# Side-chain changes in a minibinder against a Halomonadaceae HEAT repeat protein

## The target and its site

The target was a HEAT repeat domain-containing protein from Halomonadaceae. Its site combined a short helical patch with loops bearing arginines, a glutamine and a tyrosine.

Target sequence: MKYFRVCWISLVLALGSAPLMALDLASLEAAQERAGIIERVSNLLADDSAAVRLAVFEEVMNGEDPLLRSMAMETALSSDDERLQTAGLRQLIHSRDFLVVELVEPTQASQAQAYTYSLYRELTLADLRINSATDEITGNFRTASVRNNDFVGQLTRGGLQIELKSHRRGNLHQYNCTLALNELSGVELAGVLDCSIGGQYTAEDNADGNSARLPVRIHLS

Starting design, an 87-residue minibinder: GLTKKEKEDIEKLLDLEDDLTDYELWIKAAKLEESEAGRKLLEAVRAVKARVKKAGADEIEELDKQVDALDKMLNKVNKEHAAAKKQ

Predicted complex (target, then binder):
Amino acid sequence: MKYFRVCWISLVLALGSAPLMALDLASLEAAQERAGIIERVSNLLADDSAAVRLAVFEEVMNGEDPLLRSMAMETALSSDDERLQTAGLRQLIHSRDFLVVELVEPTQASQAQAYTYSLYRELTLADLRINSATDEITGNFRTASVRNNDFVGQLTRGGLQIELKSHRRGNLHQYNCTLALNELSGVELAGVLDCSIGGQYTAEDNADGNSARLPVRIHLS
Amino acid sequence: GLTKKEKEDIEKLLDLEDDLTDYELWIKAAKLEESEAGRKLLEAVRAVKARVKKAGADEIEELDKQVDALDKMLNKVNKEHAAAKKQ
Repeated sequence: MKYFRVCWISLVLALGSAPLMALDLASLEAAQERAGIIERVSNLLADDSAAVRLAVFEEVMNGEDPLLRSMAMETALSSDDERLQTAGLRQLIHSRDFLVVELVEPTQASQAQAYTYSLYRELTLADLRINSATDEITGNFRTASVRNNDFVGQLTRGGLQIELKSHRRGNLHQYNCTLALNELSGVELAGVLDCSIGGQYTAEDNADGNSARLPVRIHLS
Repeated sequence: GLTKKEKEDIEKLLDLEDDLTDYELWIKAAKLEESEAGRKLLEAVRAVKARVKKAGADEIEELDKQVDALDKMLNKVNKEHAAAKKQ
């Protein structure tokens, strides 16, 4: 990119020059080359070969081009290819400091559902780490009511499965939840928080109620 | 070290507070306050929770016994509420 020109010395607040260079031939050729690269990457992300799609995704994500990275992520998270979906989710987890899990408040909740919602509202997963050899996920979680606790999870094919363990005493708190997120779209990852409420005051007193299942989602944008 | 032991005692007190918070959440979710027994139970849970927040390590054993007693009272009140609701 050539440039130039000396601007009016007395009229210039800074050392900058008006960029007529935005219209020169070199700038137009660079824009055409950029458009070609974008088109080629887009085509390779849609290649007939799953191996090519995945390899191109990984190469783009190892690079620093924000447009290409955004395009690759959108493609992966909207793909029908579970391997590409999984690669997209892996990159998402690496890029986020935390994930907010939105619980859907039930309108006609059982006692178990109402309790689970109250306990887990404002669920946040943080300090996420992925073991590259096993796709095991570790981190901690908190809610409006629960102090930071560690969790263990697994990146699955096109989804996440996370065990939320409580250290609480009592029969109400023999209480393990599985967060299973497996319905990926380009804009959200949806699933279920499924909690077993054990002990002497739950299952028999709530018909069908030894389990509380709540719809959940993570917004990906 | 002694500092590590103090961390364990603090964690035990926090666990007692968490138990009492869970009892409050269940009492509200199951609407146990509809009975006098449920209202009295909620008052007792809140009173013990306030004591746990101010407690030292030497009070842990006594407060643990009180939380156990509240756990049993909650089970009883919850069963009575469920039985009345079937009527």

Every structure and binding outcome described here came from computation rather than experiment.

In the starting model, binder helix 1 presented acidic side chains to target Arg147, Arg168 and Arg169, then ran across the helical patch around target Tyr115. Binder helix 3 also met Arg169 and continued past target Gln200 and Tyr201. Throughout, residues numbered above 100 belong to the target and all others to the binder. Each variant was built on the running best and compared with it.

## The helical patch and the Gln200–Tyr201 loop

Leu25→Phe changed a helix 1 residue that rested against target Tyr115, Ser118 and Leu119. The change was computed to be unfavorable, and the starting design was retained. The variant could not be placed reliably on the target, so its contacts were unknown. A rigid aromatic ring may have been too bulky for the space that leucine occupied.

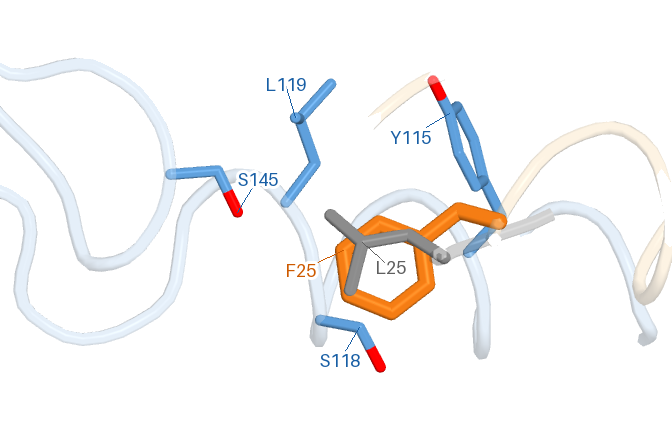
Leu25→Phe, with the old side chain in gray, the new one in orange, and target Tyr115, Ser118, Leu119 and Ser145 in blue. These views use one predicted model apiece and draw its polar contacts as dashes; the text goes by what most predictions agree on, which may be fewer bonds.

In helix 3, Asp71→Leu replaced a carboxylate that formed a hydrogen bond with target Tyr201. This variant was computed to be favorable and became the running best. Leu71 lay against target Arg169 and Tyr201, and binder Asn75 gained a hydrogen bond to Gln200. Burying a charge carries a desolvation cost, so a neutral side chain plausibly suited this spot better, even without the original hydrogen bond.

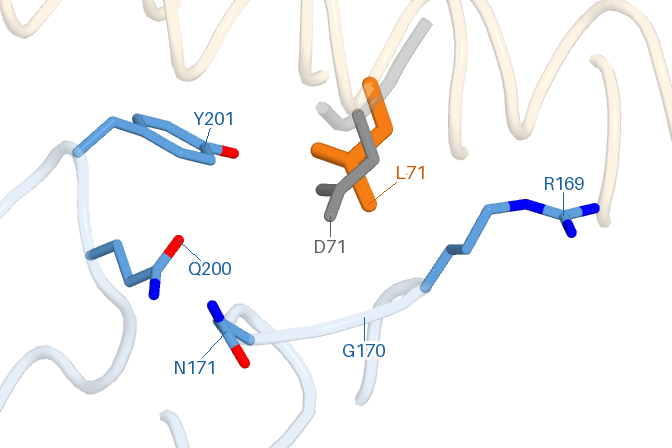
Asp71→Leu with target Arg169, Gly170, Asn171, Gln200 and Tyr201.

Leu25→Ala shortened the side chain touching target Tyr115, Ser118 and Leu119 to a methyl group. The computed effect was unfavorable, and leucine stayed. Ala25 still reached Tyr115 and Leu119 but not Ser118. Elsewhere, binder Asp22 gained contact with Leu119, while Leu74 lost contact with Tyr201. Alanine probably left the helical patch underfilled.

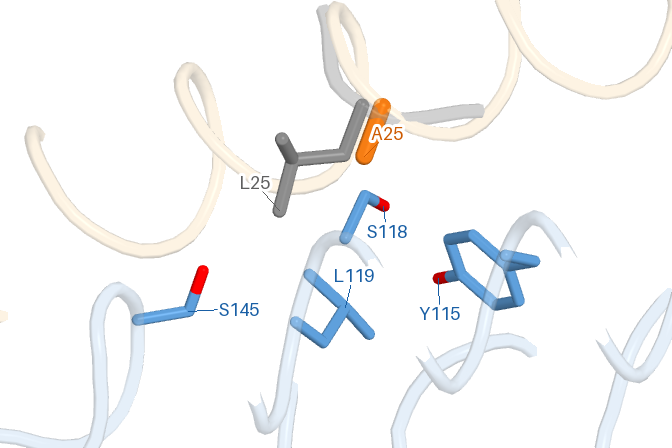
Leu25→Ala beside target Tyr115, Ser118, Leu119 and Ser145.

Asn78→Arg lengthened a helix 3 residue that was hydrogen-bonded to the backbone of target Tyr201. It was computed to be roughly neutral and was not carried forward. Arg78 bonded to the backbone of Gln200 instead, and binder Leu74 no longer touched Tyr201. Trading one backbone partner for its neighbour apparently brought no net gain.

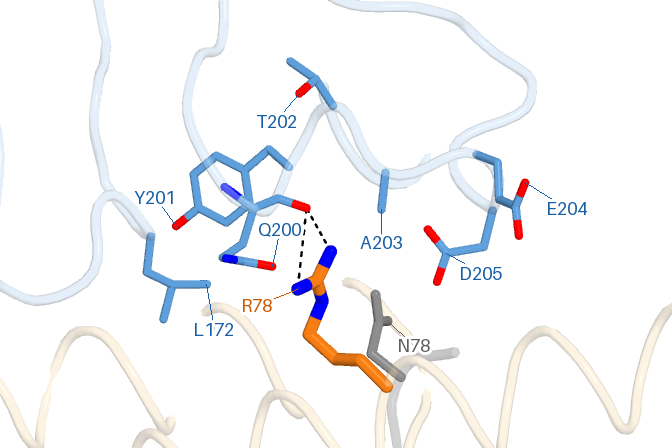
Asn78→Arg with target Leu172 and the stretch from Gln200 to Asp205.

Asn75→Tyr altered a helix 3 residue that both touched target Gln200 and formed a hydrogen bond with it. This change was computed to be unfavorable and was dropped. The ring leaned on Gln200 and Tyr201 without that bond. Binder Asn78 gained a hydrogen bond to Gln111, but Asp19 lost its bond to the Arg169 backbone and Leu74 parted from Tyr201. Accommodating the ring may have shifted the binder enough to outweigh the added contact.

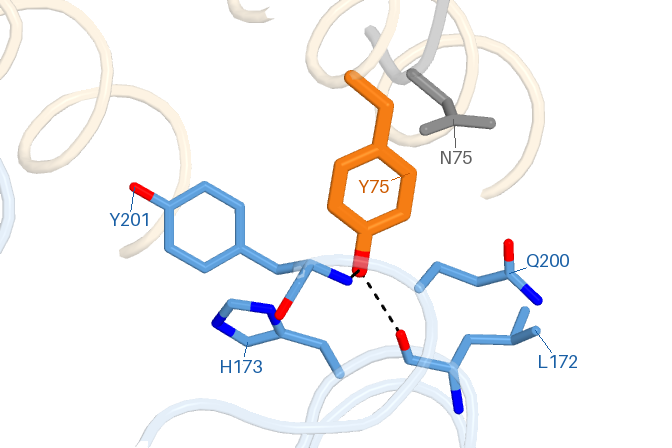
Asn75→Tyr near target Leu172, His173, Gln200 and Tyr201.

## The arginines and their neighbouring surfaces

Asp68→Pro replaced a helix 3 residue that formed a salt bridge with target Arg169. The variant was computed to be strongly unfavorable and was set aside. No dependable model of the complex emerged. Proline lacks the backbone amide hydrogen that a helix needs, so helix distortion was a likely cause, although it could not be separated from the loss of charge.

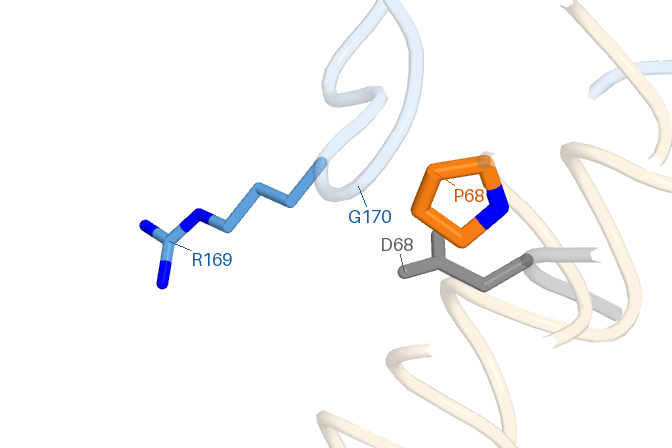
Asp68→Pro with target Arg169 and Gly170.

Leu14→Pro + Asp64→Asn + Leu74→Tyr spanned helices 1 and 3. Leu14 had lain along target Arg147, Asp64 had formed a salt bridge with Arg169, and Leu74 had touched Tyr201. Together the changes were computed to be strongly unfavorable, and none was kept.

Pro14 still touched Arg147 and made a backbone hydrogen bond to it, while Asn64 held Arg169 by a hydrogen bond in place of the salt bridge. Tyr74 stayed against Tyr201 and bonded to its backbone. Binder Trp26 gained a hydrogen bond to Tyr115, but Glu11 lost its salt bridge to Arg147. A proline in helix 1 and weaker charge pairing could both have contributed, but no single change was isolated.

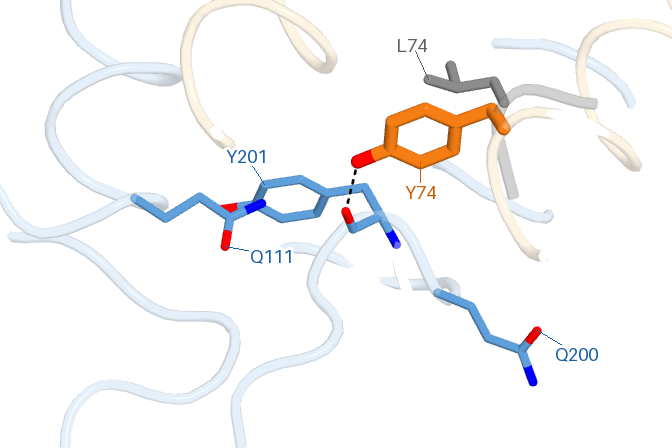
Leu74→Tyr with target Gln111, Gln200 and Tyr201.

Leu25→Val placed a shorter, branched side chain where leucine met target Tyr115, Ser118 and Leu119. The outcome was computed to be strongly unfavorable, leaving the running best unchanged. Val25 kept Tyr115 and Ser118 but missed Leu119, and binder Asn78 gained a hydrogen bond to the Gln200 backbone. Size alone could not explain the result, because the smaller alanine had cost less. Valine branches next to the backbone and suits helices poorly, which may have compounded its short reach.

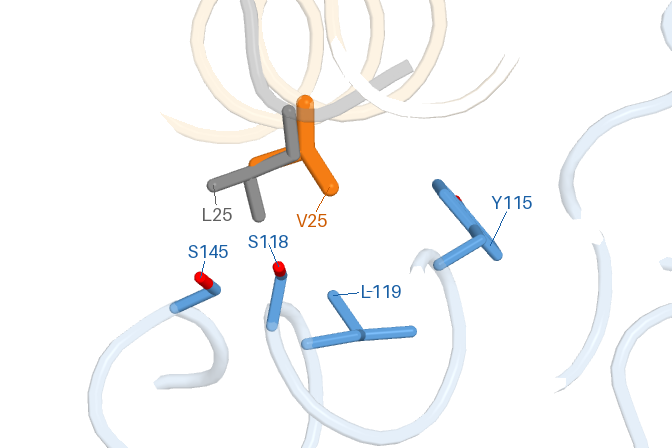
Leu25→Val beside target Tyr115, Ser118, Leu119 and Ser145.

Leu14→Glu + Leu16→Glu + Val67→Glu made three nonpolar positions acidic. In helix 1, Leu14 had rested on target Arg147 and Leu16 had only grazed Arg169, while Val67 in helix 3 had sat against Arg169. Computed to be strongly unfavorable, the combination was discarded. Its position on the target was too uncertain for contacts to be read. Although glutamate complements arginine in charge, the changes may have removed useful nonpolar contact or crowded an already acidic face with repelling charges.

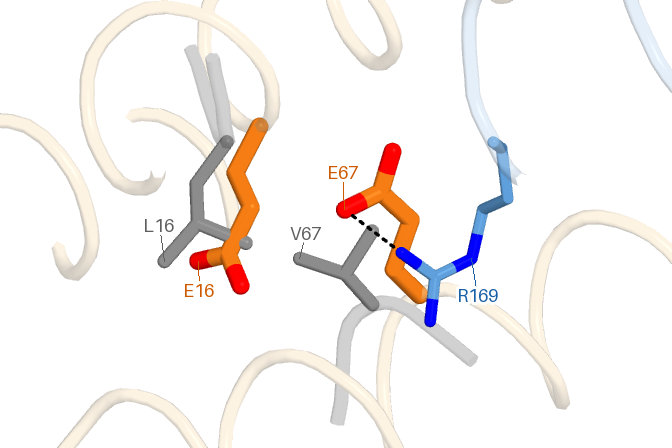
Val67→Glu and Leu16→Glu with target Arg169.

Asp19→Pro changed a helix 1 residue that engaged target Arg169 through a salt bridge, close contact and a hydrogen bond to the arginine's backbone. It was computed to be unfavorable, and aspartate remained. Pro19 still touched Arg169 but made neither polar interaction. That loss, perhaps with some helix strain, probably accounted for the result.

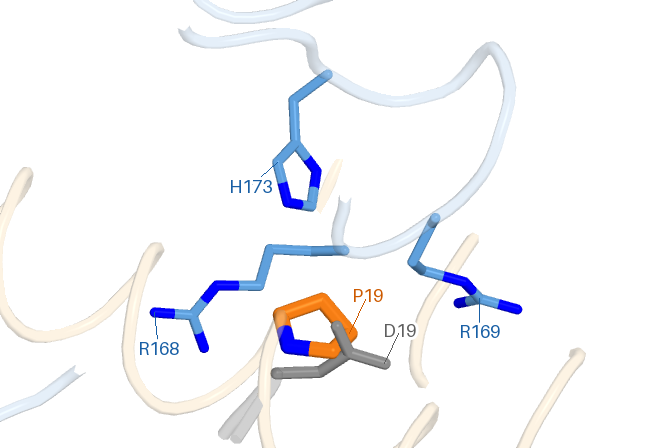
Asp19→Pro near target Arg168, Arg169 and His173.

## The rim, the loops and the helical patch

Thr21→Ile + Lys28→Glu + Leu71→Asn combined two helix 1 changes with one in helix 3. Thr21 had just brushed target Ser145, Lys28 had lacked a consistent target partner, and Leu71 had lain against Arg169 and Tyr201. The variant was computed to be favorable, and all three changes entered the running best.

Ile21 remained marginal at Ser145, Glu28 found no lasting partner, and Asn71 formed a hydrogen bond with Gln200 as binder Asn75 lost its own. Binder Trp26 gained contact with Asn206, and Lys79 and Ala82 with Asp205. Asparagine may have suited position 71 by adding a hydrogen bond while remaining uncharged, but the gain could not be assigned to any one change.

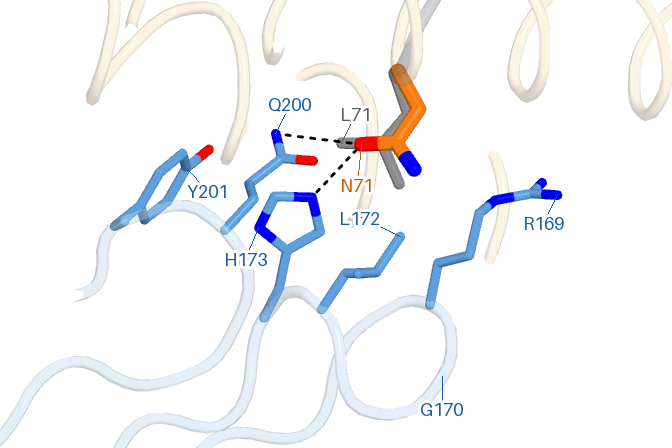
Leu71→Asn with target Arg169, Gly170, Leu172, His173, Gln200 and Tyr201.

Glu17→Asp shortened a helix 1 side chain that had no persistent contact with the target. The change was computed to be favorable and was carried forward. Asp17 likewise had no stable partner. Elsewhere, binder Asp22 came against Tyr201, Trp26 reached Gln111, and Asp64 gained a backbone hydrogen bond to Arg169, while the recent contacts with Asp205 and Asn206 disappeared. The binder may have settled differently, but contacts at position 17 did not explain the gain.

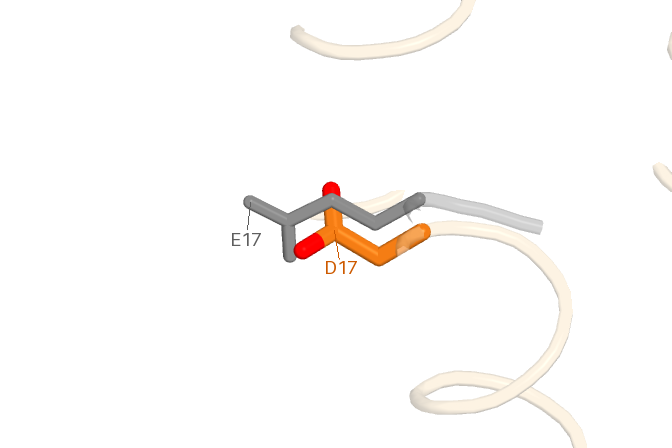
Glu17→Asp, with no target residue close enough to be drawn.

Leu25→Ala + Asn71→Asp + Asn78→Gln involved both helices. Leu25 had covered target Tyr115, Ser118 and Leu119. Asn71 had touched Arg169 and bonded to Gln200, and Asn78 had by then bonded to the Gln200 backbone. This set was computed to be strongly unfavorable and was not adopted.

Ala25 lost Ser118, Asp71 only skimmed Arg169, Gly170 and Asn171, and Gln78 had no regular partner. Binder Glu11 lost its salt bridge to Arg147, and Asp22 lost both its hydrogen bond and its contact with Tyr201. The result agreed with the earlier single changes at positions 25 and 71, though each change's share was unknown.

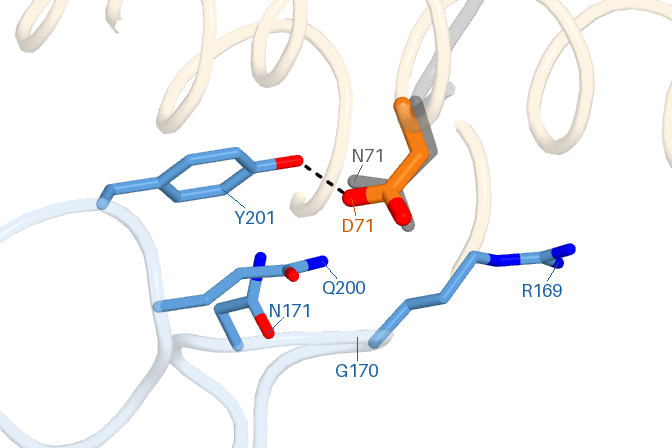
Asn71→Asp with target Arg169, Gly170, Asn171, Gln200 and Tyr201.

Trp26→Phe substituted a smaller ring for the helix 1 indole that spanned target Gln111, Tyr115 and Tyr201. Its computed effect was strongly unfavorable, so tryptophan was kept. The variant gave no trustworthy bound arrangement. Phenylalanine was perhaps too small to bridge the helical patch and the Tyr201 loop.

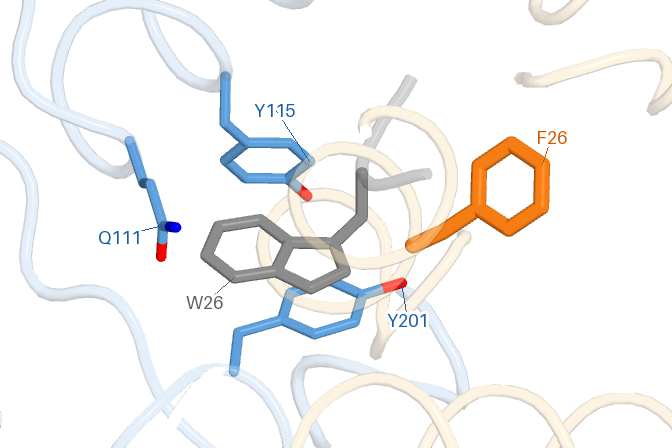
Trp26→Phe, laid onto the earlier design's pose, with target Gln111, Tyr115 and Tyr201.

Ala82→Ile enlarged a helix 3 residue that had no sustained target contact in the running best. This was computed to be unfavorable, and alanine stayed. Ile82 gained no stable contact, binder Asp22 lost its hydrogen bond and contact with Tyr201, and Asn75 lost a backbone hydrogen bond to Gln200. The effect seemed indirect, with no explanation in the contacts of position 82 itself.

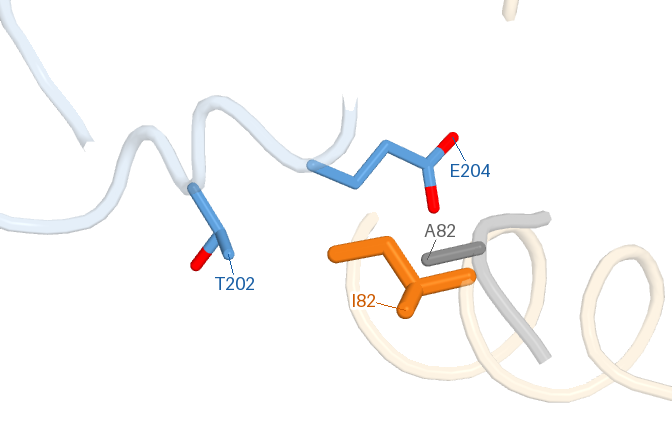
Ala82→Ile with target Thr202 and Glu204.

Asp19→Gln + Ala29→Leu + Ala30→Asn lay entirely within helix 1. Asp19 had held target Arg169 by a salt bridge and a hydrogen bond, Ala29 had sat against Ala114 and Tyr115, and Ala30 had touched Gln111. The variant was computed to be strongly unfavorable and was rejected. Its placement on the target was unresolved. Loss of the charge at position 19, crowding at the two alanine positions, or both could have been responsible.

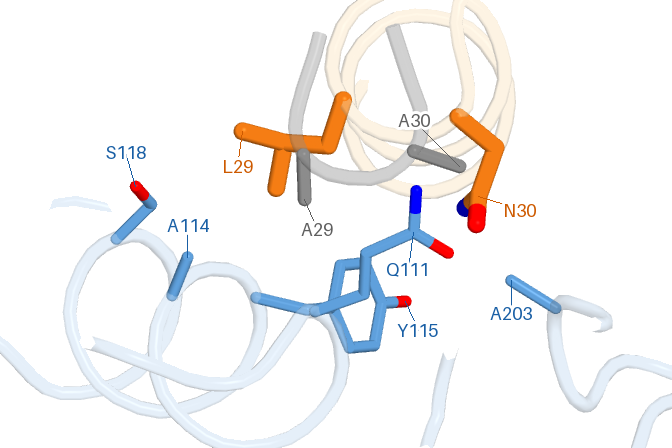
Ala29→Leu and Ala30→Asn with target Gln111, Ala114, Tyr115, Ser118 and Ala203.

## The whole interface

The overall best design differed from the start by Glu17→Asp + Thr21→Ile + Lys28→Glu + Asp71→Asn. It was computed to be far more favorable than the starting design, and its interface was predicted with confidence.

Final design: GLTKKEKEDIEKLLDLDDDLIDYELWIEAAKLEESEAGRKLLEAVRAVKARVKKAGADEIEELDKQVDALNKMLNKVNKEHAAAKKQ

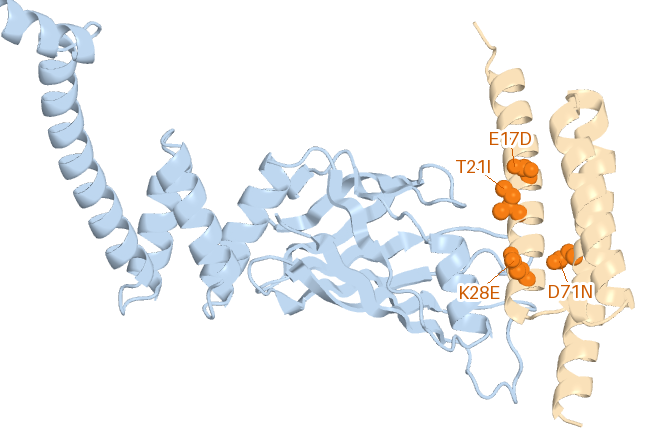
The final complex, with the target in pale blue, the binder in pale orange, and side chains that differ from the start as orange spheres.

## What the target wanted from a binder

The predictions favored an acidic face toward the target's arginines. Binder Glu11, Asp15 and Asp18 paired with Arg147, and Asp19 and Asp64 with Arg169, while Leu14 and Val67 supplied nonpolar contact to the same arginines.

At the helical patch, the predictions favored leucine at binder position 25 over phenylalanine, alanine or valine, and tryptophan at 26 over phenylalanine. Binder Asp22 formed hydrogen bonds with target Tyr115 and Tyr201. Small residues appeared to suit positions 29 and 30, although these were changed only in combination.

Along the Gln200–Tyr201 loop, the favored designs had an uncharged residue at binder position 71. The best used Asn71, Asn75 and Asn78 for hydrogen bonds to Gln200, with Leu74 lying against the loop.

The predictions argued against proline within either contacting helix, glutamates replacing the nonpolar residues near the arginines as a group, tyrosine at 75 and isoleucine at 82. Positions 17 and 82 showed that even residues without lasting target contact could shift predicted binding in either direction.